# Nanobody mutations at the interface with an S4 domain-containing protein

Target, an S4 domain-containing protein from Tissierellia: MRLDKFLKVSRIIKRRTVAKDAVVNGFIKLNGNPAKPGSEVKLGDVISFESNRGNSKFVVIGLTQKDEAYVRMANENE

Starting nanobody, numbered sequentially along the chain: EVQLVESGGGLVQTGGSLRLSCTASGSISNIFLMGWYRQVPGTQYELVAGINSDGVTNYEDSVKGRFTISRDNAKNTLYLQMNSLKPEDTGMYYCAGLEFGRPGESWGQGTQVTVSS

Predicted complex (target, then binder):
Amino acid sequence: MRLDKFLKVSRIIKRRTVAKDAVVNGFIKLNGNPAKPGSEVKLGDVISFESNRGNSKFVVIGLTQKDEAYVRMANENE
Amino acid sequence: EVQLVESGGGLVQTGGSLRLSCTASGSISNIFLMGWYRQVPGTQYELVAGINSDGVTNYEDSVKGRFTISRDNAKNTLYLQMNSLKPEDTGMYYCAGLEFGRPGESWGQGTQVTVSS
Repeated sequence: MRLDKFLKVSRIIKRRTVAKDAVVNGFIKLNGNPAKPGSEVKLGDVISFESNRGNSKFVVIGLTQKDEAYVRMANENE
Repeated sequence: EVQLVESGGGLVQTGGSLRLSCTASGSISNIFLMGWYRQVPGTQYELVAGINSDGVTNYEDSVKGRFTISRDNAKNTLYLQMNSLKPEDTGMYYCAGLEFGRPGESWGQGTQVTVSS
């Protein structure tokens, strides 16, 4: 699944336009690396908002509506 | 969820200036990414300017050199200084923010900017 779509369906970012802009402008990392809106999202991937002031990290645990959740908050060591 | 309230919109002549404010209900230091979006009803939201918690900014090409995004952590307020306004800048301007540790961006109710020729 595309990263920009995944951000929207997981509700990490409610609007796809906002998700795409955040990724294009370099504010989103996938597995610690700069990402593109079309980057493929897989189970176990880590999506993060990283800055000098702090981080938000989400672990991908689902890719479909059949899964109970798309993401969980990352643990301290992830 | 943080509450965001915009103000400072209005009617202005071409070439004029406006300063938009967005006041947050909590500390904006807890907000990873803030930005201004604009929309003419029936169209998509357009990112105007964004700023992250490190002070890194980005601007839409059509507003570069005319608009300046800034924030005041002590006042929990995001600003958009809009200079050299054009009729195509007309729209409803929304403040949006993504909090650390909380999925889903928060949006204000918007403030109308109307630039007459």

All structures and binding effects here were computed and would need experimental confirmation.

## CDR2 and the hydrophobic residues of CDR3

Trial 1 introduced Ser53Leu/Leu98Ile/Phe100Leu/Pro103Phe into the binder. On the target, Ser53 had hydrogen-bonded to Ser51 and touched Arg53, Leu98 had contacted Ile13 and Phe49, Phe100 Gly54 and Asn55, and Pro103 Phe58. Predicted binding was tighter than at the start, and this variant became the incumbent.

Leu53 gave up the hydrogen bond but stayed against target Arg53, Ile98 kept the same partners, and Leu100 added target Ser56. Phe103 spread across target Arg11, Ile12, Phe58 and Val71, while binder Tyr37 gained a hydrogen bond to target Asp21. Broader hydrophobic burial plausibly helped, although no mutation was isolated.

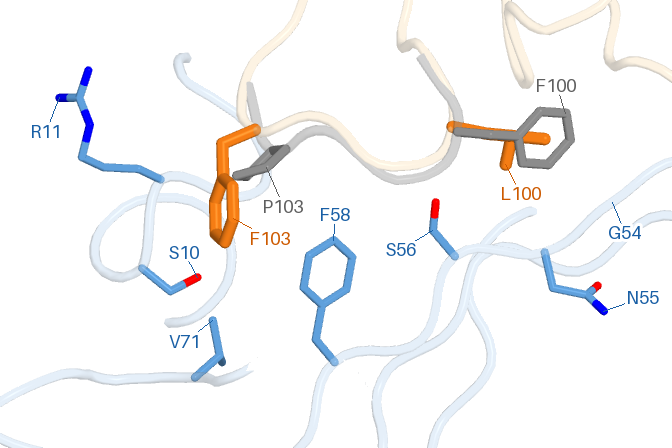
Phe100Leu/Pro103Phe near target Arg11, Ser56, Phe58 and Val71, with old side chains gray, new ones orange and target residues blue. Only one of the repeated predictions is pictured each time, with dashes for its possible hydrogen bonds; the description keeps to bonds found in a majority of the models.

Trial 2 made Asn58Thr, where the asparagine had hydrogen-bonded to target Asn25 and rested against it and Phe27. The mutation favored binding in the model and was carried forward. Threonine kept these contacts, while binder Tyr45 lost a hydrogen bond to target Arg15. The contacts did not explain the gain, though a β-branched residue may suit this strand.

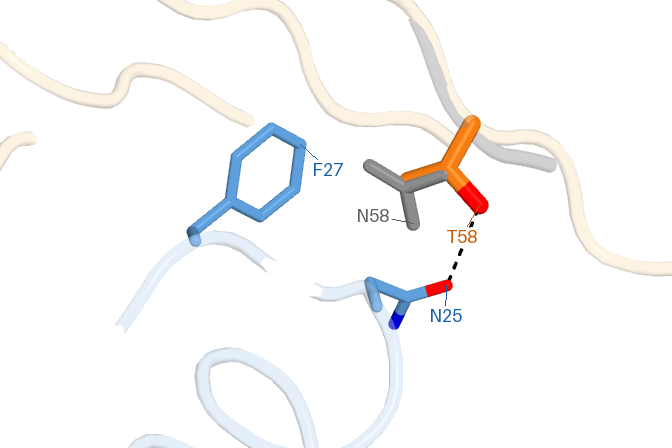
Asn58Thr with target Asn25 and Phe27.

## CDR3 and the neighboring loops

Trial 3 tested Arg102Trp/Phe103Met. Arg102 had only grazed target Phe58, while Phe103 covered the patch around it. Predicted binding fell sharply, and no reliable pose emerged. Losing the ring or adding bulk beside it could have been responsible.

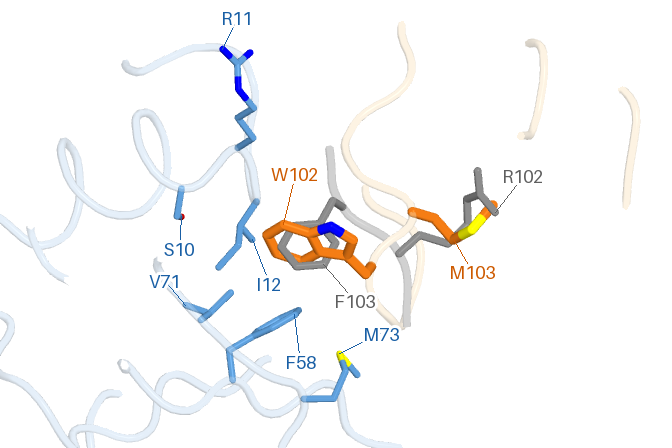
Arg102Trp/Phe103Met with target Arg11, Ile12, Phe58 and Val71.

Trial 4 combined Leu33Thr/Thr58Tyr/Phe103Asn/Glu105Phe. Leu33 and Thr58 had contacted target Phe27, Phe103 the Phe58 patch, and Glu105 target Ile13 and, through hydrogen bonds, Lys14 and Arg15. This form was predicted to perform far worse than the incumbent and could not be placed confidently. It put a polar residue on a largely nonpolar patch and removed an acid from a basic one, both plausible costs.

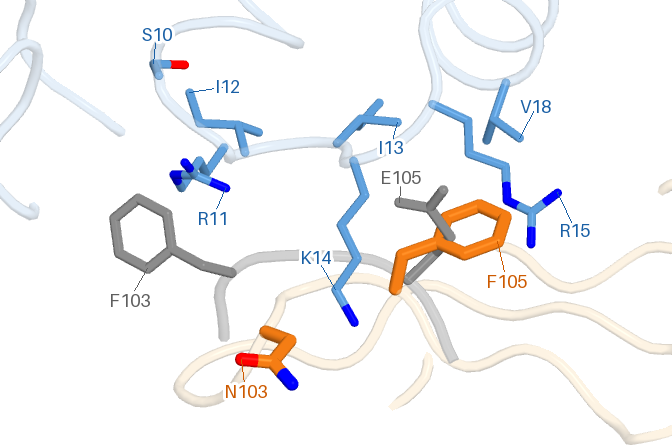
Phe103Asn/Glu105Phe, overlaid on the earlier pose, with target Arg11, Ile12, Lys14 and Arg15.

Trial 5 made Asp54Asn/Glu105Asp. Asp54 had touched target Ser51 and Asn52 and hydrogen-bonded to the latter's backbone, while Glu105 lay along target Ile13 to Arg15. Binding was expected to be much weaker. Asn54 kept its contacts. Asp105 gained a salt bridge to target Arg15 but lost the Ile13 contact and its own backbone's hydrogen bond to Lys14. The shorter acid may have shifted the loop, or the charge at 54 may have mattered.

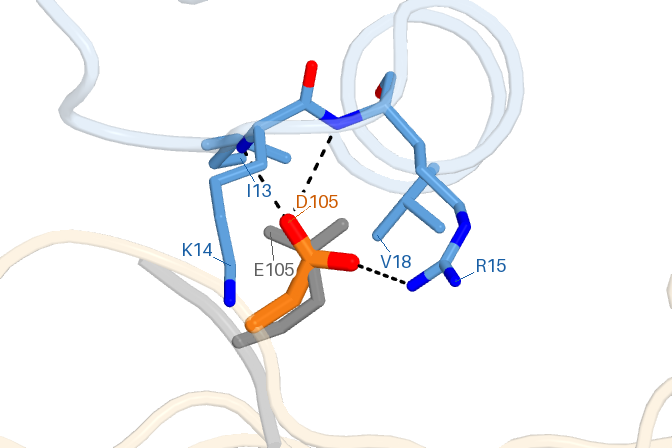
Glu105Asp with target Ile13, Lys14, Arg15 and Val18.

Trial 6 introduced Asn52Leu/Thr58Ile/Ile98Val/Leu100Met. The first two positions had contacted target Phe27, Ile98 target Ile13 and Phe49, and Leu100 target Gly54 to Ser56. The model gave far looser binding than for the incumbent, with an uncertain pose. Isoleucine cannot reproduce threonine's side-chain hydrogen bonding, and valine may have left a gap.

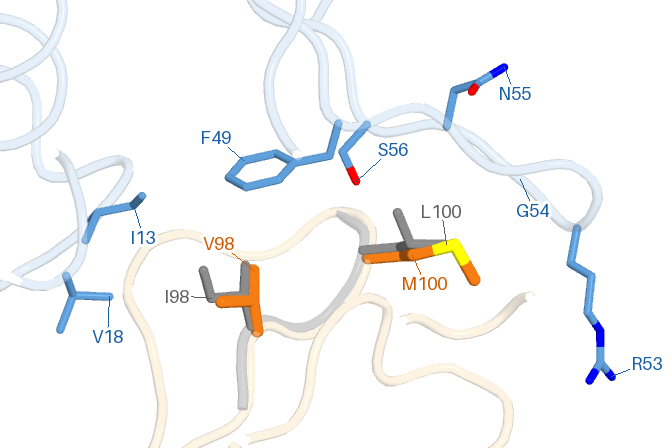
Ile98Val/Leu100Met with target Ile13, Phe49, Asn55 and Ser56.

Trial 7 paired Phe32Val/Gly104Trp. Phe32 had lain against target Phe27, Phe49, Glu50 and Ser51, and Gly104 had formed backbone hydrogen bonds with target Arg11 and Ile12. The pair strongly disfavored predicted binding and left no dependable pose. Valine probably covered less surface, and tryptophan may have obstructed the close backbone approach.

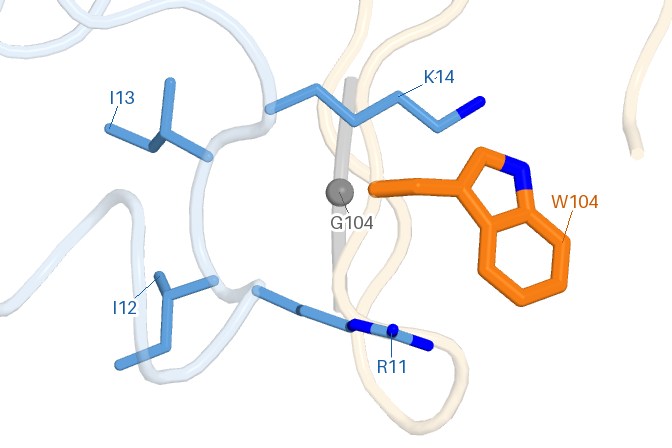
Gly104Trp with target Arg11 to Lys14.

## Target Phe49 to Ser56 and the surrounding contacts

Trial 8 tested Phe32Trp/Leu53Gln/Asp54Glu/Leu100Ile. On the target, the original residues had touched the Phe27/Phe49 surface, Arg53, Ser51/Asn52 and Gly54 to Ser56, respectively. Computed binding dropped steeply. Glu54 kept its contacts, but Trp32 retained only target Phe49, and Gln53 and Ile100 made only glancing contact. Binder Gly101 lost its hydrogen bond to target Ser56, and Val56 left target Phe27, suggesting a poorer fit across the loops.

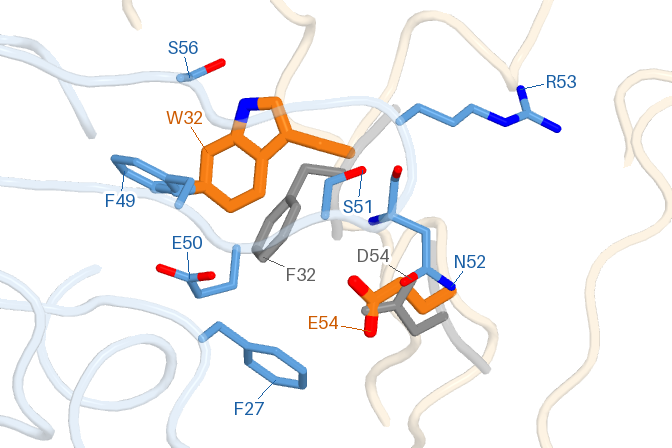
Phe32Trp/Asp54Glu with target Phe27, Phe49, Ser51 and Asn52.

Trial 9 made Asp54Phe/Thr58Ser/Ile98Ala/Glu105Trp. Asp54, Thr58 and Glu105 had all hydrogen-bonded to the target, and Ile98 had contacted its Ile13 and Phe49. This form ranked far below the incumbent in predicted binding, without a credible pose. Replacing two acids with aromatics and trimming a hydrophobic contact could each have contributed.

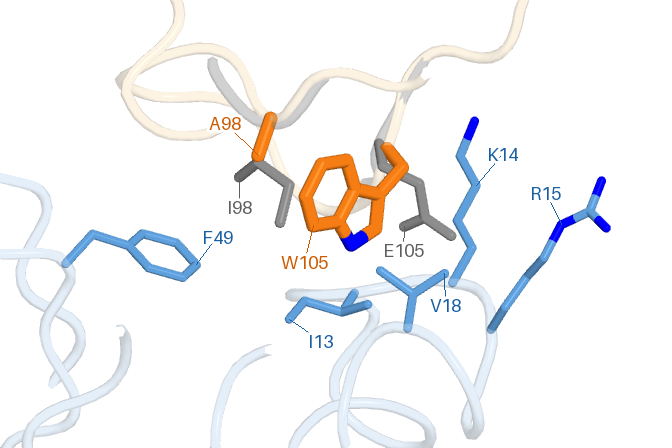
Ile98Ala/Glu105Trp, overlaid on the earlier pose, with target Ile13, Lys14, Arg15 and Phe49.

Trial 10 combined Phe32Tyr/Thr58Tyr/Leu100Tyr/Phe103Pro, at positions that had faced target Phe49, Asn25, Asn55 and Phe58, respectively. Much weaker binding was expected, and the pose was unresolved. Proline had been accommodated in the starting design, so crowding by the tyrosines may have compounded the loss of Phe103.

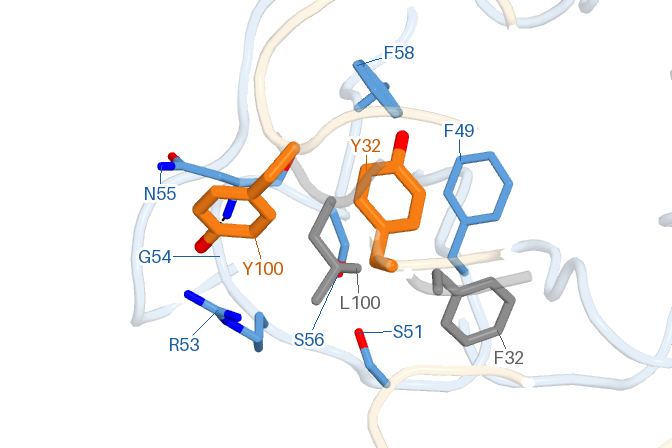
Phe32Tyr/Leu100Tyr with target Phe49, Ser51, Asn55 and Ser56.

Trial 11 made Leu53Glu alone, replacing a side chain that had rested on target Arg53. Modelled binding was far looser than the incumbent's. Glu53 hydrogen-bonded to target Ser51 and the Asn52 backbone but formed no salt bridge with the arginine. Binder Asp54 traded its bond to that backbone for another to the same residue and left Ser51, while Phe32 left target Glu50. Adjacent acids may have competed, and the new bonds apparently did not offset the lost packing.

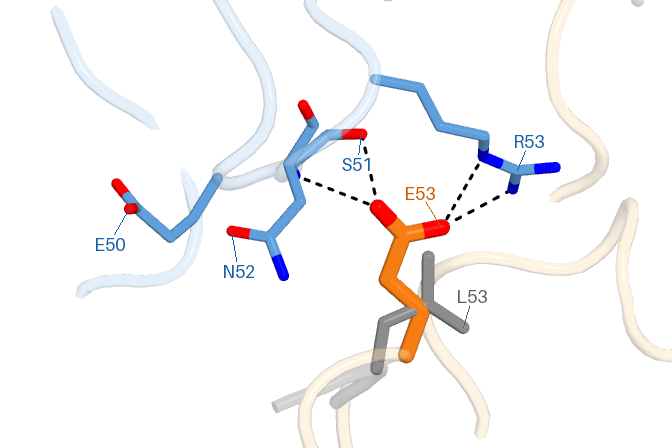
Leu53Glu with target Glu50 to Arg53.

## CDR3 and the target's basic loop

Trial 12 introduced Leu33Val/Glu99Arg/Leu100Arg/Phe103Val. On the target, Leu33 had touched Phe27, Glu99 had brushed Ser56, Leu100 had met Gly54 to Ser56, and Phe103 had covered the Phe58 patch. The set heavily disfavored computed binding and yielded no reliable pose. Smaller hydrophobic residues and added positive charge near target arginines were possible causes.

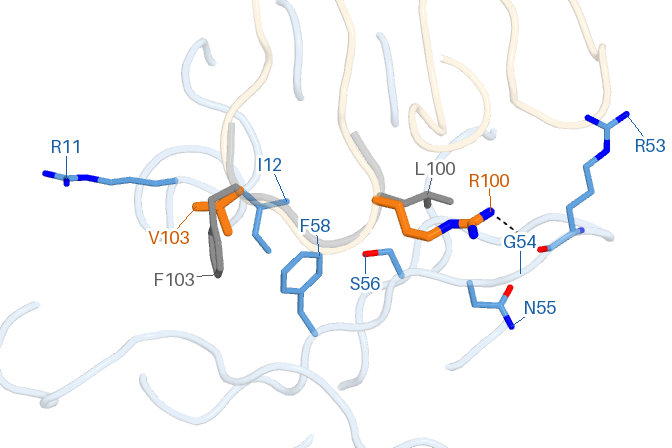
Leu100Arg/Phe103Val with target Arg11, Arg53, Ser56 and Phe58.

Trial 13 paired Asn52His/Gly104Glu. Asn52 had contacted target Phe27, and Gly104 the backbone of target Arg11 and Ile12. Predicted binding went down sharply, and the placement was uncertain. Even beside a basic loop, position 104 may lack room for an acidic side chain, though His52 could also have contributed.

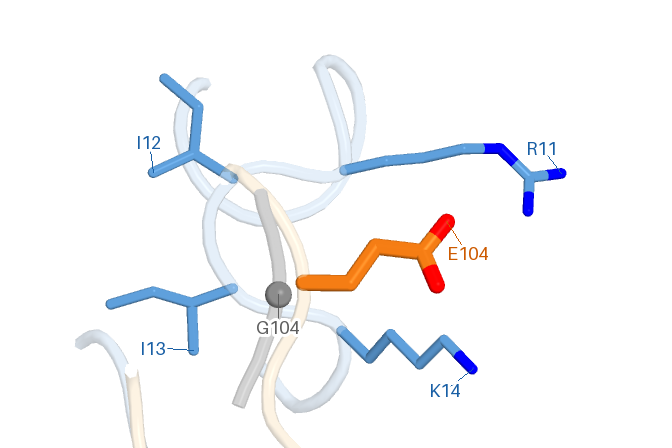
Gly104Glu with target Arg11 to Lys14.

Trial 14 made Gly104Trp/Glu105Trp, at the two residues hydrogen-bonded along target Arg11 to Arg15. The variant fared far worse than the incumbent in the model, with no trustworthy pose. Two large rings probably could not fit where the backbones met.

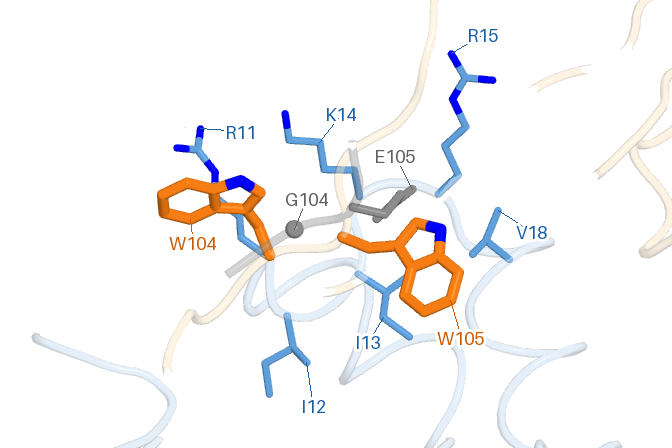
Gly104Trp/Glu105Trp with target Arg11 to Arg15.

Trial 15 tested Glu105Lys alone, where glutamate had hydrogen-bonded to the backbone of target Lys14 and Arg15. Binding was expected to weaken greatly, and no pose was well supported. Lysine cannot accept those bonds and would likely be repelled by this basic loop. Charge alone was probably insufficient, however, since the Asp105 variant had also done poorly.

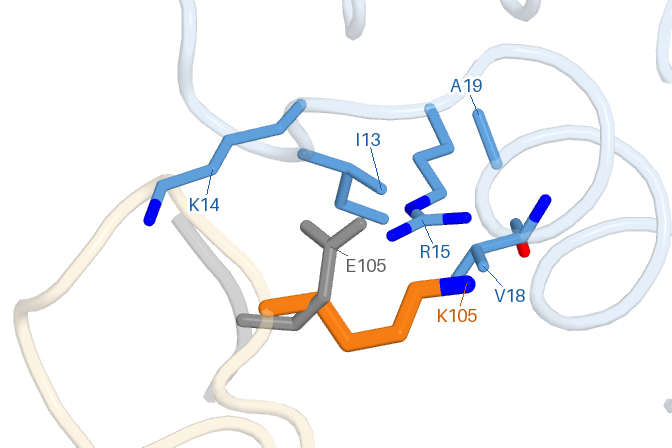
Glu105Lys, overlaid on the earlier pose, with target Ile13, Lys14, Arg15 and Val18.

## The surface around target Phe27

Trial 16 introduced Asn52Tyr/Leu53Arg, where the binder had touched target Phe27 and Arg53, respectively. Predicted binding was far looser than the incumbent's, and the pose was doubtful. Tyrosine may have crowded the site, while arginine would have faced a like charge.

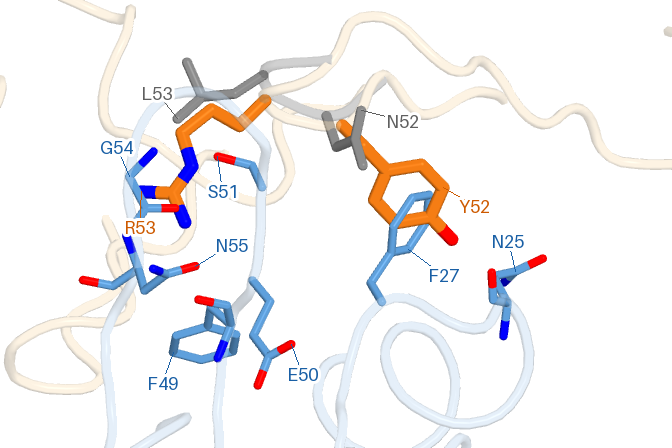
Asn52Tyr/Leu53Arg, overlaid on the earlier pose, with target Phe27, Phe49 and Ser51.

Trial 17 combined Phe32Val/Asn52Ala/Ile98Leu/Glu105Gly. Phe32 and Asn52 had contacted target Phe27, Ile98 target Ile13 and Phe49, and Glu105 the basic loop. The combination strongly disfavored modelled binding and gave no convincing pose. Leu98 had been accommodated at the start, making the three shortened side chains likelier causes.

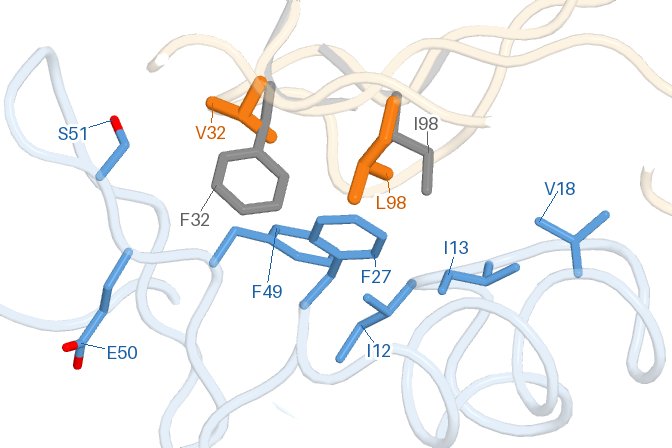
Phe32Val/Ile98Leu, overlaid on the earlier pose, with target Ile13, Phe27 and Phe49.

Trial 18 made Leu33Met, where leucine had rested on target Phe27. Predicted binding went down. Methionine kept that contact and reached target Ala22, but binder Val56 lost touch with Phe27. The longer, more flexible chain may have disturbed the packing around that ring.

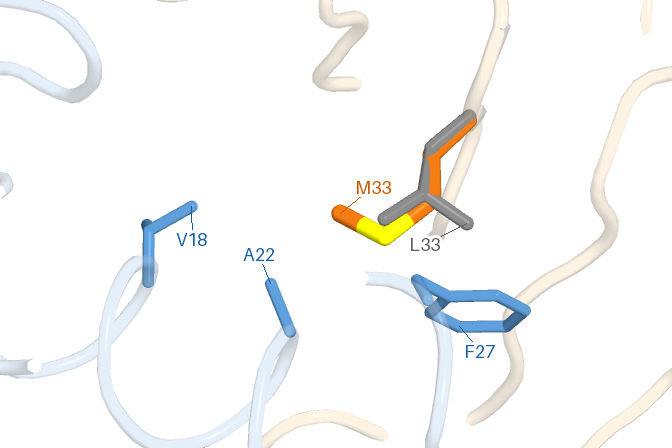
Leu33Met with target Val18, Ala22 and Phe27.

Trial 19 paired Gly55Asp/Val56Arg. Gly55 had made no persistent target contact, and Val56 had touched target Phe27. This form was predicted to outperform the incumbent and replaced it. Arg56 stayed on Phe27 and added hydrogen bonds to the backbone of target Asn25 and Gly26, as its long stem and polar tip allow. Asp55 still made no lasting contact, so arginine was the likelier contributor, though it was not tested alone.

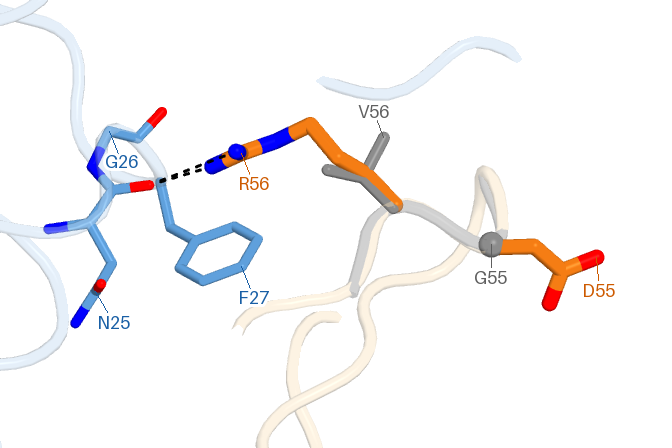
Gly55Asp/Val56Arg with target Asn25, Gly26 and Phe27.

## The complete interface

The best design carried Ser53Leu/Gly55Asp/Val56Arg/Asn58Thr/Leu98Ile/Phe100Leu/Pro103Phe. It was predicted to bind far better than the starting nanobody, with a confidently modelled interface.

Final sequence: EVQLVESGGGLVQTGGSLRLSCTASGSISNIFLMGWYRQVPGTQYELVAGINLDDRTTYEDSVKGRFTISRDNAKNTLYLQMNSLKPEDTGMYYCAGIELGRFGESWGQGTQVTVSS

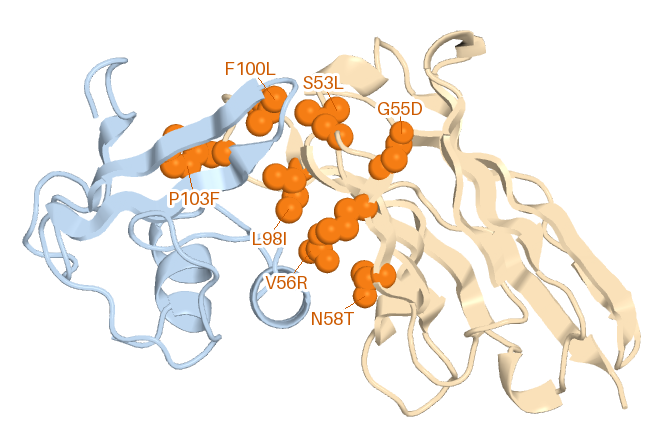
The final complex, with the target pale blue, the binder pale orange and side chains that differ from the start as orange spheres.

The predictions favored closely fitted hydrophobic side chains: binder Phe32, Leu33 and Ile98 over target Ile13, Phe27 and Phe49, Leu53 against target Arg53, Leu100 along target Gly54 to Ser56, and Phe103 on the Phe58/Val71 patch. Around target Asn25 and Phe27, they favored residues that both pack and hydrogen-bond, namely Arg56 and Thr58, alongside a compact Asn52. They also favored keeping binder Asp54 at target Asn52, and Gly104 and Glu105 along the backbone of the basic loop.

Single mutations argued against lysine at binder position 105, glutamate at 53 and methionine at 33. Combined mutations suggested, less directly, avoiding side chains at 104, bulky aromatics at 52, 58 and 105, and smaller residues at 32 and 103. An added salt bridge or hydrogen bond did not improve predicted binding when existing packing and backbone bonds were lost with it.